Antibody substitutions against an HMA domain

How can an antibody grip a surface where greasy and charged side chains lie side by side? That was the problem posed by an HMA domain-containing protein from Alicyclobacillaceae, whose site combined several strands with an aromatic tail. Covering nonpolar groups is generally favorable, but polar groups that lose their water need new partners.

The target sequence was: MSIANILIRKAAADEVRSVSTALNALSGVERAVVDLSTNRISVEFEDDVVNLNQLRKTVQAHGIDVLSEWKEPF

The starting antibody Fv was: VH: QITLKESGPTLVKPTQTLTLTCTVSGFSVMFFGIHWIRQPPGKALEWLGVIYPFDKKRYNAAFMSRLTITKDNSKNQVVLTMNNMDPVDTATYYCARMIDTSTAFEYWGQGTLVTVSS VL: DIQMTQSPSSLSASVGDRVTITCKASQDIDKYLAWYQQKPGKAPKLLIYDASTRLTGVPDRFSGSGYGTDFTFTISSLQPEDIATYFCQQSGSGTITFGQGTKLEIK

Predicted starting complex, target first:
């Protein structure tokens, strides 16, 4: 299991709820939580099932601009 | 304003257990990894371990057998526990946070000196 | 574990001098090297990360370069307030290792 961080532009509460639901429904995602105060999504995921690009695309598909994404080292 | 503060200083006898608390303000430990790093007097810094979001942990292999890092999201605190202390464990202990998208440490606590002595 | 070898271990220079410090990694660490300044009794202060990126607010006289195993830190014109120990940190191989430091003194 790895942890991804996704930094987003400011988004409305309903957009955040929508993207949180979508991320949590992805195969390979264990949990996803959003911090509105820092516009940051933390995702716990299985690397061999889903990757950063798929996580980024899921967020973008909900109309939310992704500023950056990265995995926690080790 | 981001701050980290280690609770201490601590005088510990050999074989005793060290417990240090990092109190964080300006961000939530729920969304950021908090690292523990120590510095023996006059020596290089040593990375001890990290606790990430979702309580994921990584420890330096040299300390893994006696090191535990835990956190309390509601108190915004991270706790270091190190068993079986020895005089060679005498050091200043820091908690720290990395820069986003990098692996360098921008934010450090002031540090707390832990002395292990009979 | 990756070993970081820093040179020199100590250095004495005059105000206005160009100061150069090197770190060598025992394995390829890509760009993932940082440089810190530490004054006695204080926490380390980050200056440079990702080999060459200066942290916001760090004076222009501090710079870094390198890739792979050989990294260089430079102070272009030494100032009195630059008296400190400088050390590198690697994070390029799933571990974190610090150099032993270079003690910088003013003549």
């Amino acid at each position: 299991m790895s942890i991804a961080n996704i930094l987003i532009r400011k988004a409305a509460a309903d957009e955040v709820r929508s993207v949180s639901t979508a991320l949590n429904a992805l195969s390979g995602v264990e949990r996803a939580v959003v911090d509105l105060s820092t516009n940051r999504i933390s995702v716990e995921f299985e690397d061999d099932v889903v990757n950063l690009n798929q996580l980024r695309k899921t967020v973008q598909a909900h109309g939310i601009d992704v500023l950056s994404e990265w995995k926690e080292p080790f | 304003q981001i701050t980290l503060k280690e609770s201490g200083p601590t005088l510990v006898k050999p074989t005793q257990t060290l417990t240090l608390t990092c109190t964080v303000s300006g961000f939530s430990v729920m969304f950021f990894g908090i690292h523990w790093i120590r510095q023996p007097p006059g020596k290089a810094l040593e990375w001890l371990g990290v606790i990430y979001p979702f309580d994921k942990k990584r420890y330096n292999a040299a300390f893994m057998s006696r090191l535990t890092i835990t956190k309390d999201n509601s108190k915004n605190q991270v706790v270091l526990t190190m068993n079986n202390m020895d005089p060679v464990d005498t050091a200043t202990y820091y908690c720290a946070r990395m820069i986003d998208t990098s692996t360098a440490f921008e934010y450090w606590g002031q540090g707390t000196l832990v002395t292990v002595s009979s | 574990d990756i070993q970081m070898t820093q040179s020199p271990s100590s250095l004495s220079a005059s105000v206005g001098d160009r100061v150069t410090i090197t770190c060598k990694a025992s394995q390829d660490i890509d760009k993932y090297l940082a440089w810190y300044q530490q004054k006695p009794g204080k926490a380390p202060k980050l200056l440079i990360y990702d080999a060459s990126t200066r942290l916001t607010g760090v004076p222009d006289r501090f710079s870094g370069s390198g890739y792979g195993t050989d990294f260089t830190f430079t102070i272009s014109s030494l100032q009195p307030e630059d008296i400190a120990t400088y050390f590198c940190q690697q994070s390029g191989s799933g571990t974190i290792t610090f150099g032993q430091g270079t003690k910088l003194e003013i003549k």

All structures and binding changes here were computed predictions, and none was observed in an experiment. The prefixes H: and L: mark the antibody's heavy and light chains, and target residues have no prefix. Numbering runs sequentially along each chain. Each mutant was made from the working design, the best variant up to that point, and compared with it.

1. Against the working design, H:I99L likely tied on binding. Neither side chain at this CDR-H3 position made lasting contact with the target, which probably explained the indifference. Isoleucine stayed.

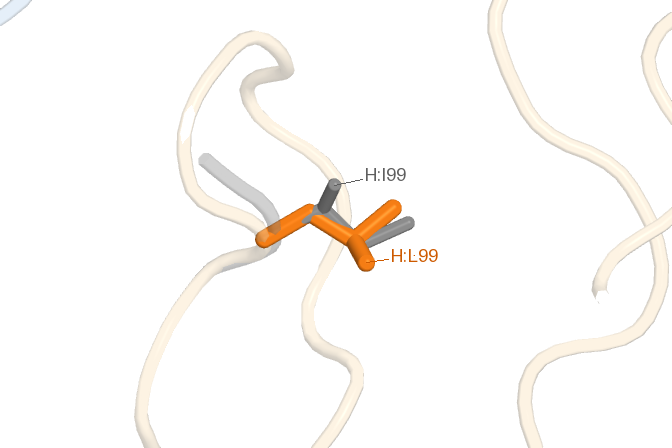
H:I99L has no target residue near enough to draw; close-ups show old side chains in gray, new ones in orange and target residues in blue. Each close-up shows one of several predicted models, with close polar atoms joined by dashes; the discussion ignores those that don't recur across predictions.

2. L:T95I was worth a look because it was predicted to impair binding. The CDR-L3 threonine only grazed F74, and the mutant could not be placed reliably, so the contacts left the loss unexplained. Threonine was kept.

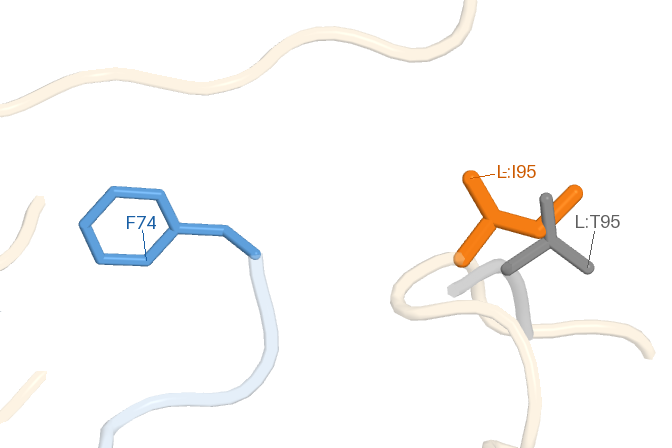
L:T95I is shown with target F74.

3. Put simply, H:F31I was expected to make the antibody stick far less tightly. In CDR-H1, phenylalanine lay against V33, V34 and D35, with a backbone hydrogen bond to R40. The mutant's structure was uncertain, but a smaller, branched side chain presumably could not cover that strand as the ring did.

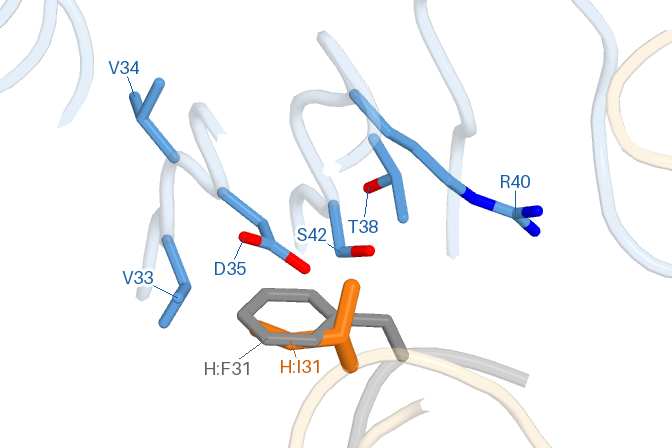
H:F31I is shown with target V33, V34, D35 and R40.

4. For the H:Y52V mutant, predicted affinity declined. This CDR-H2 tyrosine touched I3, E72 and F74, spanning strand and tail. No dependable structure emerged for valine, which may have been too short to reach across.

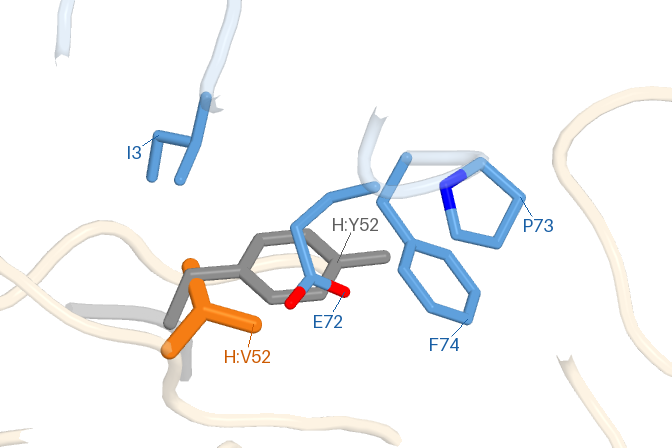
H:Y52V is shown with target I3, E72 and F74.

5. With H:K56F in place, modelled binding was about the same as for the working design. The CDR-H2 lysine touched I3 and formed a salt bridge with E44. Phenylalanine gave up the bridge and rested against M1, I3 and E44, while H:Y52 lost contact with I3. New packing may have offset those losses, and lysine stayed.

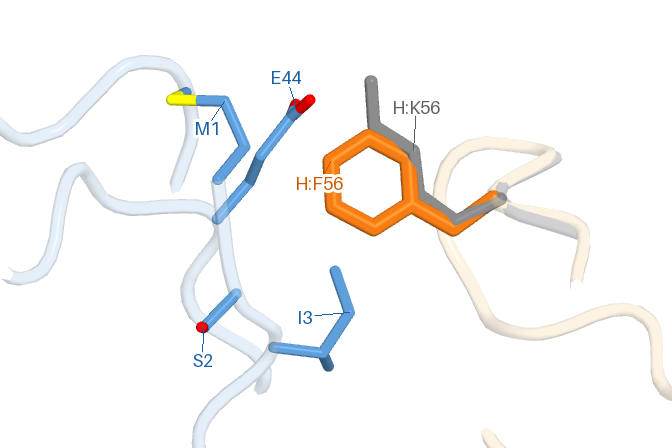
H:K56F is shown with target M1, I3 and E44.

6. In the case of H:D100W, affinity was predicted to decrease sharply. The CDR-H3 aspartate formed a salt bridge with R40 and leaned on W70. Tryptophan's placement was unresolved, but it removed the charge and added bulk, both plausible costs.

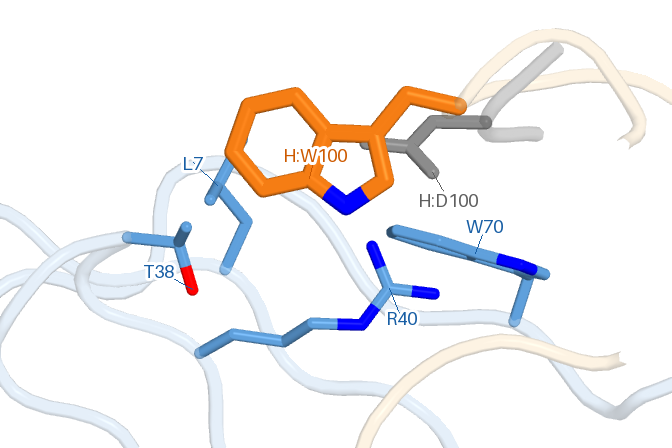
H:D100W is laid onto the earlier design's pose, with target R40 and W70.

7. Against the working design, H:Y52L likely won on binding. Leucine kept tyrosine's contacts with I3 and E72 but let go of F74. That ring gained contacts with H:H35 and H:M98, the latter leaving P73, and H:K56 hydrogen-bonded to the F74 backbone. Leucine perhaps offered the reach that valine lacked while leaving the tail more room than tyrosine did. The substitution was carried forward.

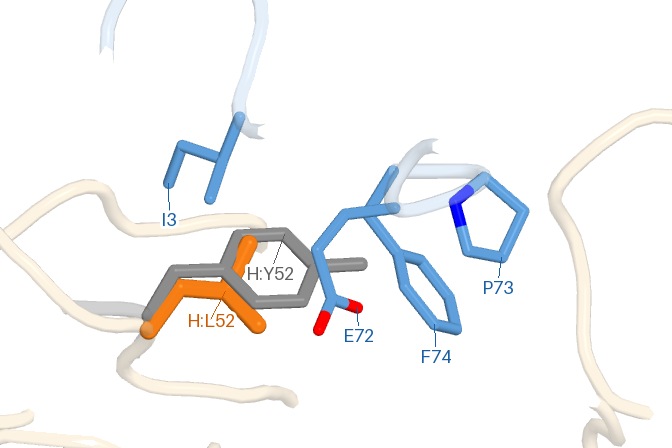
H:Y52L is shown with target I3, E72 and F74.

8. H:T101G deserved a look because it greatly improved computed binding. The CDR-H3 threonine had pressed against W70, whereas glycine hardly reached it. Reduced contact alone did not explain the gain; glycine may have relieved crowding or let the loop bend more comfortably. It joined the working design.

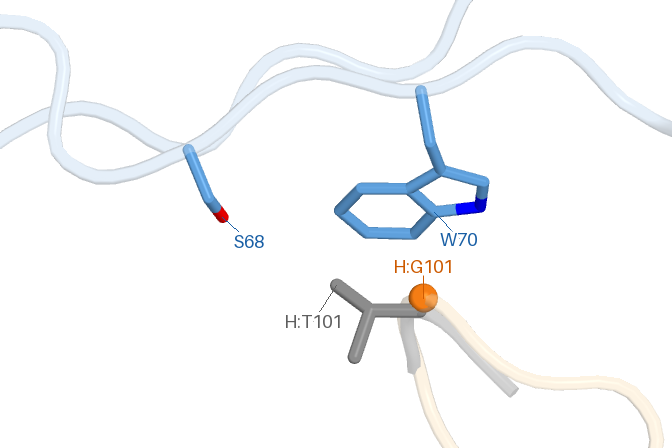
H:T101G is shown with target S68 and W70.

9. In plain terms, H:M30V was predicted to make the antibody stick less tightly. In the working design, this CDR-H1 methionine reached V33, while valine found no consistent partner. The shorter side chain probably fell short of the strand, and methionine stayed.

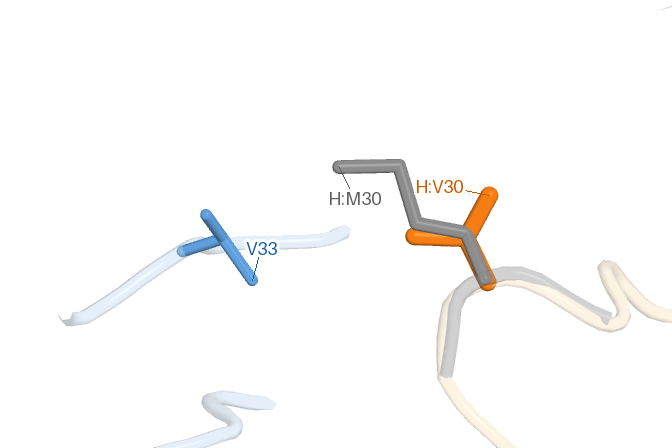
H:M30V is shown with target V33.

10. For the H:H35Y mutant, computed affinity declined. Like the CDR-H1 histidine, tyrosine touched F74, and it added a hydrogen bond to E72. Elsewhere, H:K56 traded its bonds to the M1 and F74 backbones for a salt bridge with E44, H:M98 regained P73, and H:M30 lost V33. The larger ring apparently shifted the interface at a net cost, so histidine was kept.

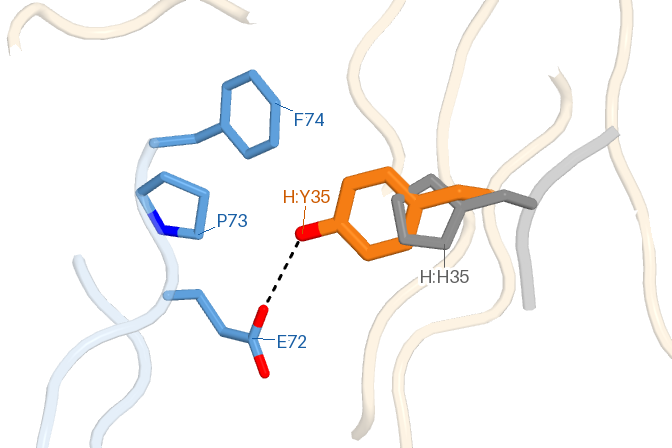
H:H35Y is shown with target E72, P73 and F74.

11. With H:P53Q in place, predicted binding was stronger than for the working design. The CDR-H2 proline had only brushed I3 and S42. Glutamine settled against both and hydrogen-bonded to N5 and S42, although H:F31 lost its backbone bond to R40. An amide can both donate and accept hydrogen bonds, which probably suited this polar patch. The substitution was carried forward.

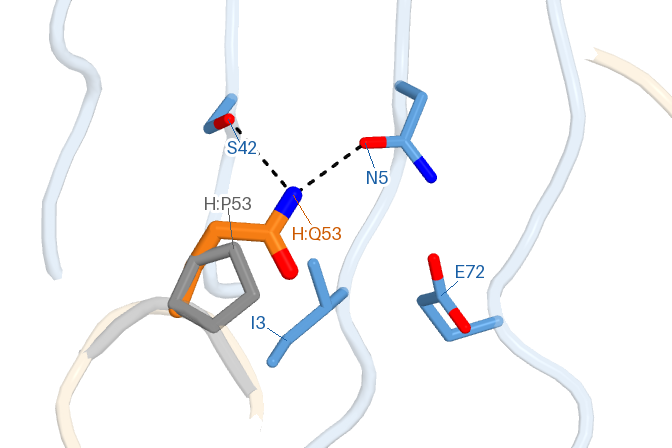
H:P53Q is shown with target I3, N5 and S42.

12. In the case of H:F54Y, affinity was expected to fall steeply. This CDR-H2 phenylalanine nestled among I3, R31, V33, S42, V43 and E44. Tyrosine gained a hydrogen bond to the S42 backbone but lost V43. Nearby, H:L52 picked up F74, while H:Q53 lost its packing against S42 and H:K56 its bond to F74. Accommodating the hydroxyl seemingly disturbed a close fit, and phenylalanine stayed.

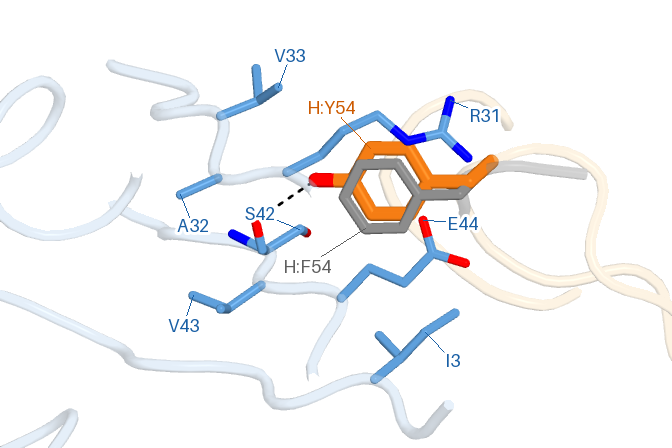
H:F54Y is shown with target I3, R31, V33, S42, V43 and E44.

13. Against the working design, H:K56Y likely tied on binding. Lysine by now hydrogen-bonded to the backbones of M1 and F74 and touched I3. Tyrosine kept I3 and replaced those bonds with packing against M1 and E44 and a hydrogen bond to E44. The exchange appeared even, and lysine remained.

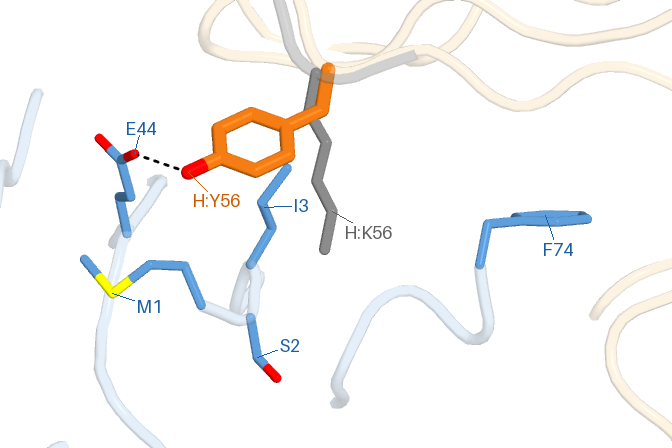
H:K56Y is shown with target M1, I3, E44 and F74.

14. H:K56R merited a look because it left modelled binding essentially unmoved. Arginine reproduced lysine's bonds to the M1 and F74 backbones and its contact with I3. One long, positive side chain seemed as good as the other, so the working design stood.

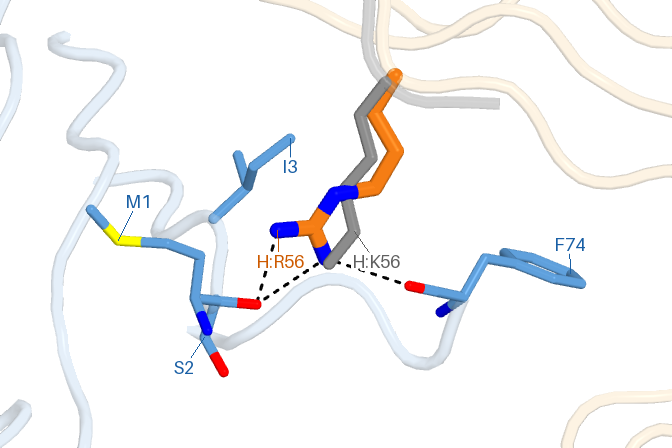
H:K56R is shown with target M1, I3 and F74.

15. Put simply, H:F54L was predicted to make the antibody stick far less tightly. Leucine retained R31, V33 and E44 but lost I3, S42 and V43, and H:Q53 also parted from S42. Being hydrophobic was apparently not enough: with tyrosine also disfavored, this spot seemed to need phenylalanine's particular shape.

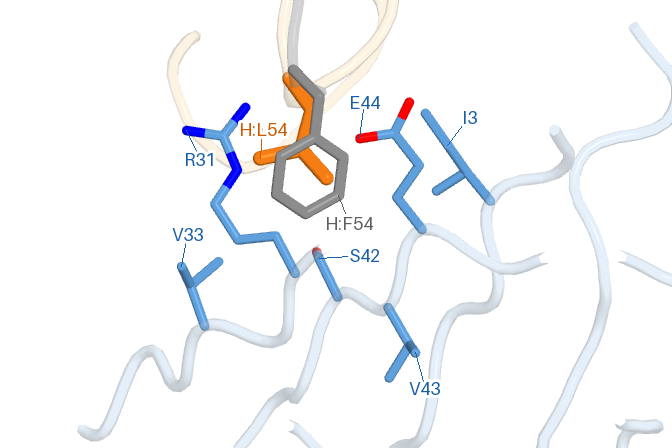
H:F54L is shown with target I3, R31, V33, S42, V43 and E44.

16. For the H:D100G mutant, predicted affinity declined. Glycine only skimmed R40 and W70, giving up aspartate's salt bridge and packing. Both substitutions here removed the charge, which suggested that it mattered, and tryptophan's larger penalty may have reflected crowding as well. Aspartate stayed.

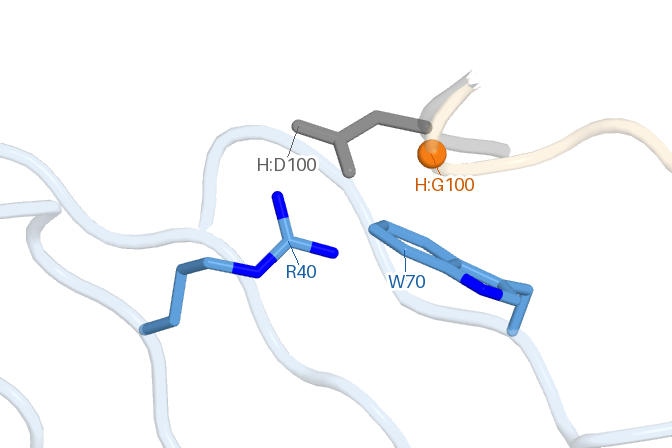
H:D100G is shown with target R40 and W70.

The best design overall carried H:Y52L, H:P53Q and H:T101G. Its interface was modelled with confidence, and it was predicted to bind far better than the start.

Its sequence was: VH: QITLKESGPTLVKPTQTLTLTCTVSGFSVMFFGIHWIRQPPGKALEWLGVILQFDKKRYNAAFMSRLTITKDNSKNQVVLTMNNMDPVDTATYYCARMIDGSTAFEYWGQGTLVTVSS VL: DIQMTQSPSSLSASVGDRVTITCKASQDIDKYLAWYQQKPGKAPKLLIYDASTRLTGVPDRFSGSGYGTDFTFTISSLQPEDIATYFCQQSGSGTITFGQGTKLEIK

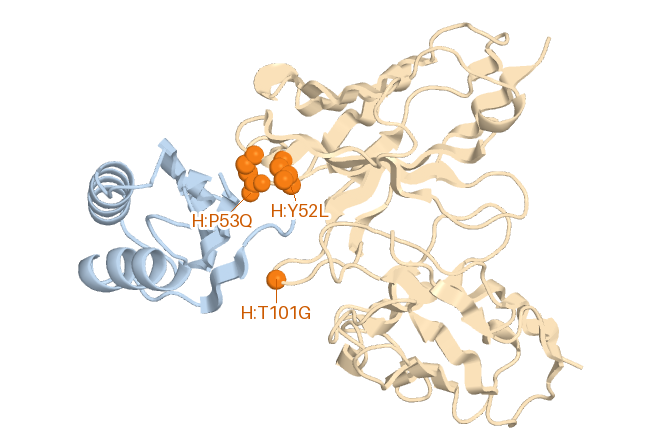
The final complex is shown with the target in pale blue, the antibody in pale orange and side chains that differ from the start as orange spheres.

What, then, did this target want from a binder? On the strands, the predictions favored phenylalanines at H:31, over V33 to D35, and at H:54, among I3, V33 and V43. They favored polar partners alongside these rings, with glutamine at H:53 for N5 and S42, and aspartate at H:100 for R40. Toward the tail, they preferred leucine at H:52 and glycine at H:101, near W70, while F74 was cradled by H:H35, H:W47, H:V50, H:R58, H:M98 and L:I96. Position H:56 accepted either positive or aromatic side chains, and H:99 took leucine as readily as isoleucine.

The predictions argued against swapping either key phenylalanine for a branched aliphatic residue, removing the charge at H:100, putting valine at H:30 or H:52, or putting isoleucine at L:95. They also disfavored tyrosine at H:35 and H:54, where an added hydrogen bond did not appear to repay the disturbance to neighboring contacts.